# Nanobody variants against bacterial aspartate 1-decarboxylase

Target, aspartate 1-decarboxylase: MAYRKMLKSKIHRACVTQADLDYEGSITISPELLKAANILPYEAVNVWNITAGTRFETYAITGEKGSTDICVNGAAAHLVTPGDLVIIASFTQILEEDCAAHEPTVVFVDQFNRLKEIRPERIGVKNKIPCSA

Starting nanobody, numbered sequentially along the chain: EVQLVESGGGLVQPGRSLTLSCAASGFISRFNLMGWYRQAPGKQRELVAAIIAGYTKYADSVKGRFTISRDNAKNSIYLQMNSLRPEDTALYYCARSETFRPDSPPDYWGQGTQVTVSS

The two are predicted to dock like this:
Amino acid sequence: MAYRKMLKSKIHRACVTQADLDYEGSITISPELLKAANILPYEAVNVWNITAGTRFETYAITGEKGSTDICVNGAAAHLVTPGDLVIIASFTQILEEDCAAHEPTVVFVDQFNRLKEIRPERIGVKNKIPCSA
Amino acid sequence: EVQLVESGGGLVQPGRSLTLSCAASGFISRFNLMGWYRQAPGKQRELVAAIIAGYTKYADSVKGRFTISRDNAKNSIYLQMNSLRPEDTALYYCARSETFRPDSPPDYWGQGTQVTVSS
């Protein structure tokens, strides 16, 4: 049996609310968003900073119920500034024969990190800018 | 056309269990928001449980006792109701929204199935 590492989920354009150099390395995310994105506590995630262009791997820890905070902790806090927009992505291993039916989950949040939309990864494009432009 | 048909309701004693089923006439994507609502006489219809993709949500009054699930092969969703109480007595509706809309009513409703919990 062969496995492929596939995108499982992403939280799209979440706002970093705090960067804490003095806490142990992690990213703090509310339990509601973790459930929506199917991310467990201590699960490895990739964080892609849209605003700054940086990216790093860390692990998720659970924030307080009802909180809208996204806090980057530890050394990775150098890679973000509060107010930055990030993508938090998780990956999983999928059997090769199951990959064609696999649909990653995309979780969208509003400007306050509240759950706005859950849908599959979009495959089409609406408007394209030609690469030769 | 989407048609939702609930089944599994009935009269049960307190502390017992029931499983409600909802069969859809059309394909249910895992990204459709599916839910169970209930309405007791003289009360507003309230959300009991909802499921979209891997995300589930429950009313506080049923948390730990009720479980929503889906079976893609059977195009159905289920509500497992354990430790039933008289206050769970209501008409239970299956509901579907085409997209996730956190503060909007569902797009489609079933006709409902009655659950009565009484000694």

All structures and binding effects described here are computed predictions, not measurements.

## Trial 1: Phe100→Trp

Taken on its own, Phe100→Trp in CDR3 is predicted to be roughly binding-neutral. Phenylalanine rests against target Leu115, Lys116 and Glu117. The larger indole keeps Lys116 and Glu117 but leaves Leu115, while binder Thr56 gains a hydrogen bond to target Lys35. These changes may offset each other, and the starting nanobody remains the template.

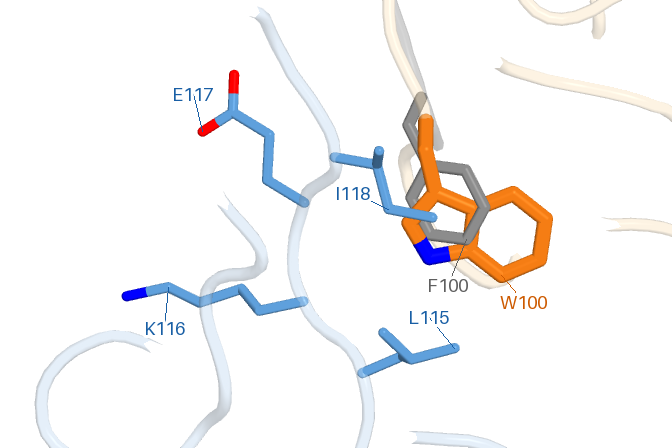
Phe100→Trp, with the old side chain in gray, the new one in orange, and target Leu115, Lys116, Glu117 and Ile118 in blue. In every panel, a dashed line is a polar contact in that particular model; only those that persist from model to model count as bonds in the text.

## Trial 2: Tyr55→Lys

The predicted outcome for Tyr55→Lys in CDR2 is a large loss of affinity. Tyrosine lies against a nonpolar patch formed by target Ala36, Leu115 and Ile118. The lysine variant cannot be placed reliably, but a flexible, charged side chain is probably a poor match for that surface. The template keeps Tyr55.

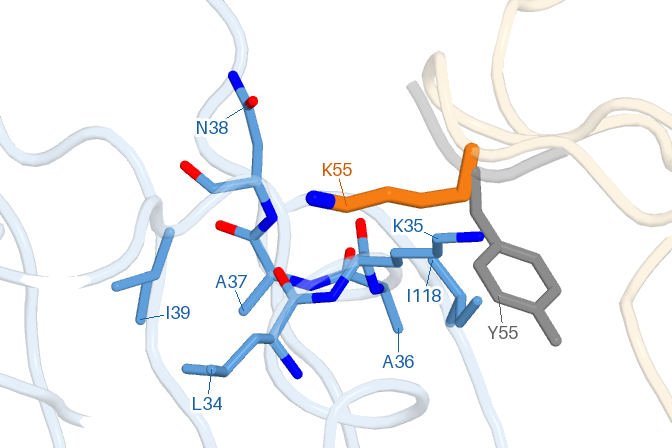
Tyr55→Lys, laid onto the template's pose, near target Lys35, Ala36, Asn38 and Ile118.

## Trial 3: Arg30→Tyr

What Arg30→Tyr in CDR1 does to predicted binding is leave it about as is. Arginine hydrogen-bonds to target Thr105 and the backbone of Glu103, whereas tyrosine only grazes Asn38 and Thr105. A new salt bridge between binder Arg101 and target Glu117 may compensate. The mutation is not retained.

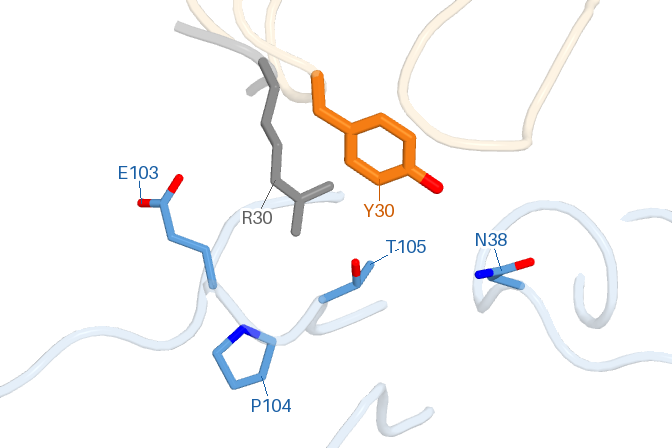
Arg30→Tyr beside target Asn38, Glu103, Pro104 and Thr105.

## Trial 4: Tyr55→Met

For Tyr55→Met, computed binding to the target is much lower. No dependable bound arrangement emerges to compare with tyrosine's packing on target Ala36, Leu115 and Ile118. Methionine is nonpolar, so hydrophobicity alone seems insufficient, and the ring's broad, rigid shape may matter. The template is unchanged.

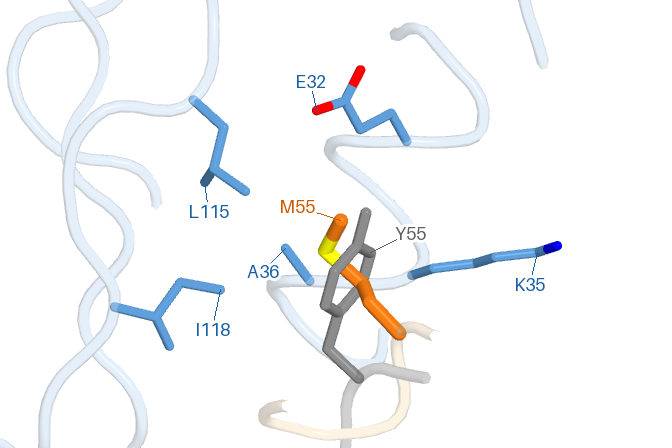
Tyr55→Met with target Glu32, Lys35, Ala36, Leu115 and Ile118.

## Trial 5: Arg30→Lys

Taken on its own, Arg30→Lys appears binding-neutral in the predictions. Lysine preserves the positive charge but trades arginine's hydrogen bonds to target Glu103 and Thr105 for faint contact. Together with the tyrosine variant, this suggests that those bonds add little net stability. Arg30 stays.

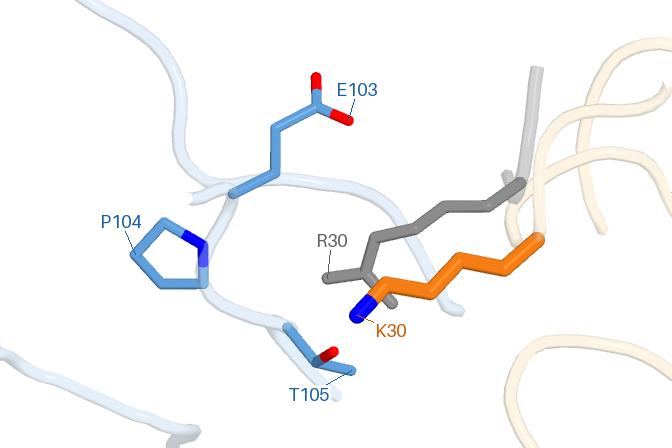
Arg30→Lys next to target Glu103, Pro104 and Thr105.

## Trial 6: Phe31→Tyr

The predicted outcome for Phe31→Tyr in CDR1 is a steep loss of affinity. Phenylalanine sits against target Glu103, Thr105, Arg119 and Pro120, while the variant's placement is uncertain. Tyrosine adds only a hydroxyl, which may lack room or a hydrogen-bond partner here. The template keeps Phe31.

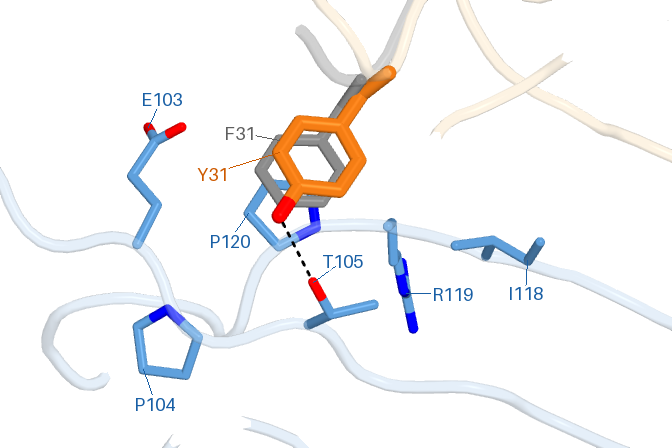
Phe31→Tyr among target Glu103, Thr105, Arg119 and Pro120.

## Trial 7: Phe100→Tyr

What Phe100→Tyr does to modelled binding is strengthen it. Both rings lie along target Leu115, Lys116 and Glu117, so the contacts at this position do not explain the gain. Tyr100 enters the template.

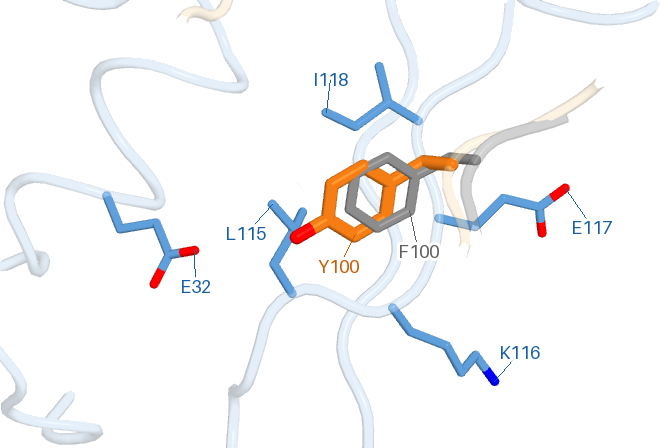
Phe100→Tyr with target Glu32 and Leu115 through Ile118.

## Trial 8: Tyr55→Val

For Tyr55→Val, expected binding to the target is lower. In the current template, Tyr55 hydrogen-bonds to target Glu32 and spans helical Glu32, Lys35 and Ala36 as well as Leu115 and Ile118. The variant has no trustworthy pose, but short, branched valine probably cannot cover that distance. The mutation is set aside.

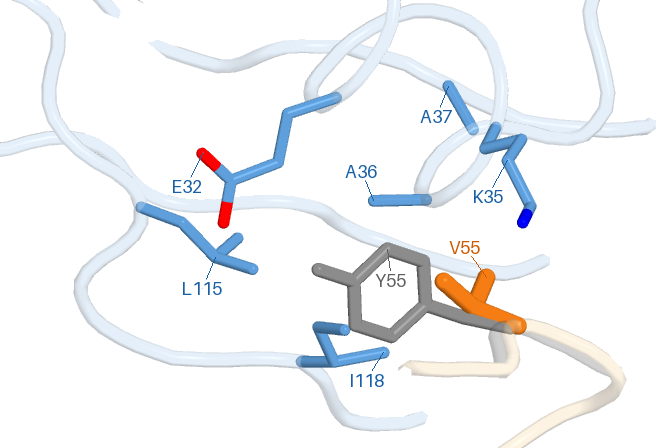
Tyr55→Val, laid onto the template's pose, near target Glu32, Lys35, Ala36, Leu115 and Ile118.

## Trial 9: Gly54→Ser

Taken on its own, Gly54→Ser in CDR2 is predicted to favor binding. Glycine makes no consistent contact, whereas serine hydrogen-bonds to the backbone of target Lys35 and leans on Asn38. The target helix ends here, and a small hydroxyl plausibly suits the backbone carbonyls that helix ends leave unpaired. Ser54 is carried forward.

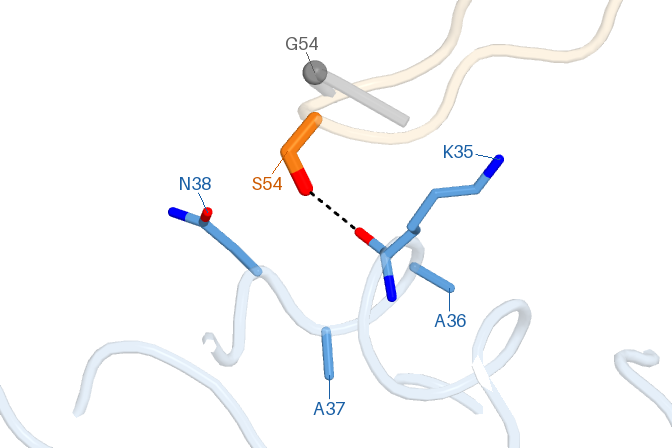
Gly54→Ser beside target Lys35, Ala36, Ala37 and Asn38.

## Trial 10: Tyr55→Glu

The predicted outcome for Tyr55→Glu is a large drop in affinity. The mutation removes the ring that bridges the target helix, Leu115 and Ile118, and leaves the binding mode unresolved. Repulsion from target Glu32 could contribute, but loss of the ring better accounts for the similar behavior of lysine, methionine and valine. Tyr55 is retained.

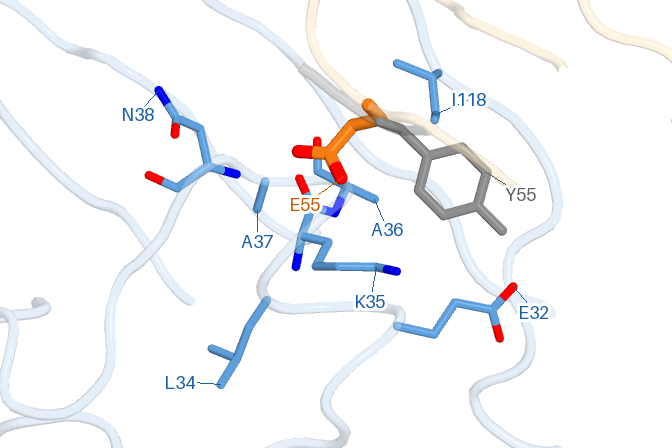
Tyr55→Glu, laid onto the template's pose, near target Glu32, Lys35, Ala36 and Ile118.

## Trial 11: Thr56→Asp

What Thr56→Asp in CDR2 does to computed binding is strengthen it. Threonine merely brushes target Lys35, while aspartate forms a salt bridge with it. Binder Ser54 also gains a hydrogen bond to the backbone of target Ala36, suggesting that the charge pair helps seat the loop against the helix. Asp56 joins the template.

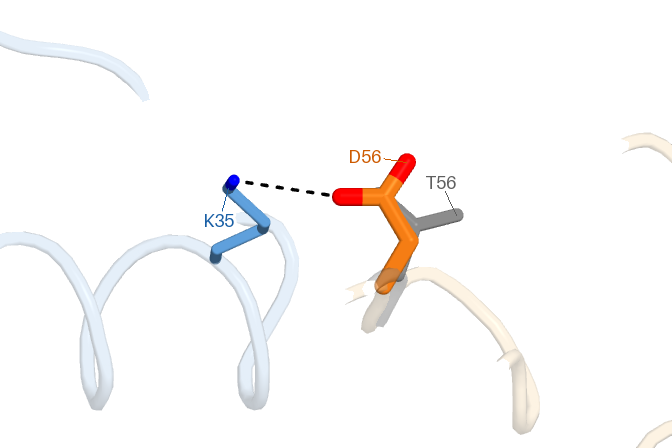
Thr56→Asp with target Lys35.

## Trial 12: Tyr100→Phe

For the reversion Tyr100→Phe, predicted binding is about steady. Phenylalanine maintains contact with target Leu115, Lys116 and Glu117 and adds Ile118, which binder Phe31 ceases to touch. Tyrosine's earlier advantage may therefore depend on the surrounding sequence. The template keeps Tyr100.

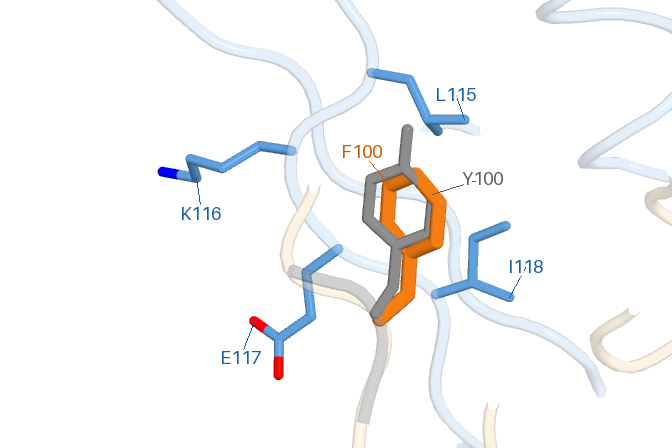
Tyr100→Phe alongside target Leu115, Lys116, Glu117 and Ile118.

## Trial 13: Tyr55→Val

Taken on its own, Tyr55→Val is predicted to strongly disfavor binding in the template that now carries Ser54 and Asp56. Valine still meets target Lys35 and Ala36 but loses Leu115, Ile118 and Glu32, including the hydrogen bond. Binder Arg30 also loses its bond to the backbone of target Glu103. This supports the inference that position 55 needs tyrosine's reach, and the mutation is dropped.

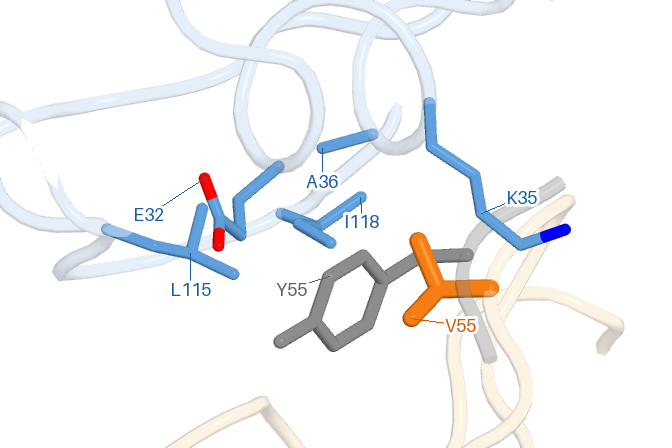
Tyr55→Val with target Glu32, Lys35, Ala36, Leu115 and Ile118.

## Trial 14: Tyr100→Gly

The predicted outcome for Tyr100→Gly is essentially no change in affinity. The ring's packing along target Leu115 through Glu117 gives way to a main-chain hydrogen bond between glycine and target Ile118. Binder Arg101 now rests on target Glu117 and forms a salt bridge with it, and binder Pro102 settles against target Leu115. CDR3 seems able to make up for the missing ring, but Tyr100 stays in the template.

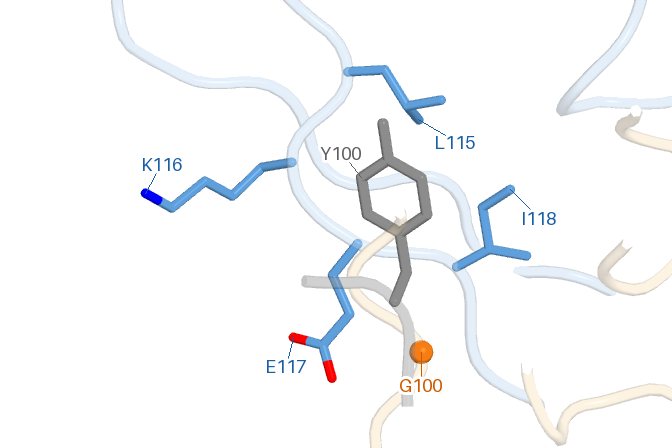
Tyr100→Gly beside target Leu115, Lys116, Glu117 and Ile118.

## Trial 15: Pro102→Leu

What Pro102→Leu in CDR3 does to predicted binding is strengthen it. Proline scarcely reaches target Leu115 and Lys116. Leucine packs against Leu115 and makes a main-chain hydrogen bond with Lys116, plausibly because it has the amide hydrogen and backbone freedom that proline lacks.

Binder Tyr100 shifts from target Leu115 to Ile118 and Arg119, pairing its backbone with that of Ile118. Meanwhile, binder Phe31 and Tyr55 lose their packing on target Ile118 and Lys35, respectively. Pairing along the target strand appears to outweigh these losses, and Leu102 is kept.

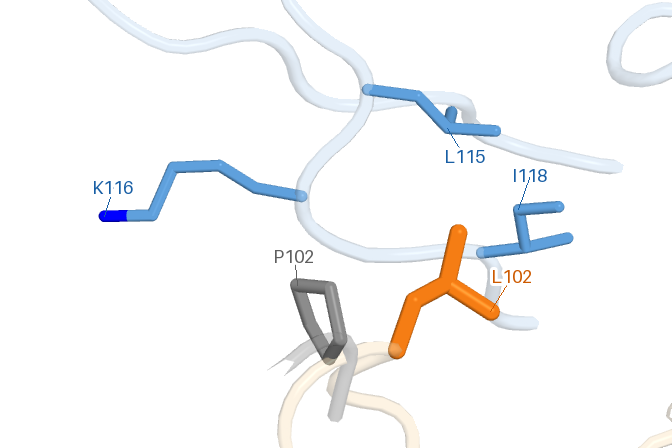
Pro102→Leu near target Leu115, Lys116 and Ile118.

## Gly54→Ser, Thr56→Asp, Phe100→Tyr and Pro102→Leu combined

The highest-ranked design carries these four mutations. It is predicted to bind far better than the starting nanobody, and its interface is modelled with confidence.

Final sequence: EVQLVESGGGLVQPGRSLTLSCAASGFISRFNLMGWYRQAPGKQRELVAAIIASYDKYADSVKGRFTISRDNAKNSIYLQMNSLRPEDTALYYCARSETYRLDSPPDYWGQGTQVTVSS

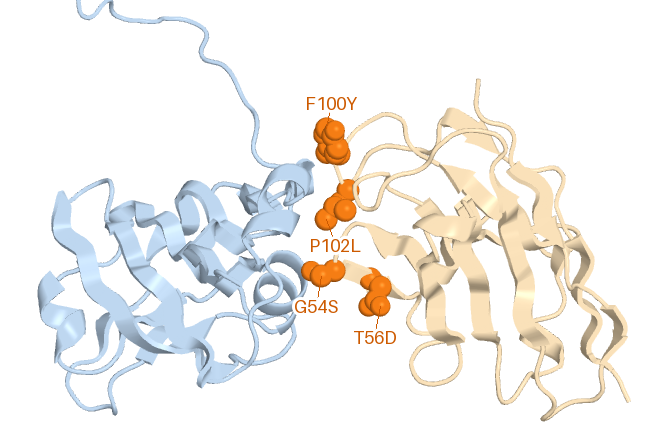
The whole final complex, with the target in pale blue, the binder in pale orange, and side chains that differ from the start as orange spheres.

Against this target, the predictions favor aromatic anchors at binder positions 31 and 55. Phe31 lies against target Glu103, Thr105, Arg119 and Pro120, while Tyr55 links the target helix to Leu115 and Ile118. Beside Tyr55, they favor a small hydrogen-bonding residue at 54 for the helix end and an acidic one at 56 for target Lys35. In CDR3, they favor leucine at 102, with a backbone free to pair with target Lys116 and Ile118.

Binder positions 30 and 100 appear more tolerant, although tyrosine at 100 helps in one background. The predictions argue against adding a hydroxyl to Phe31, keeping proline at 102, or replacing Tyr55 with a charged, flexible or short side chain.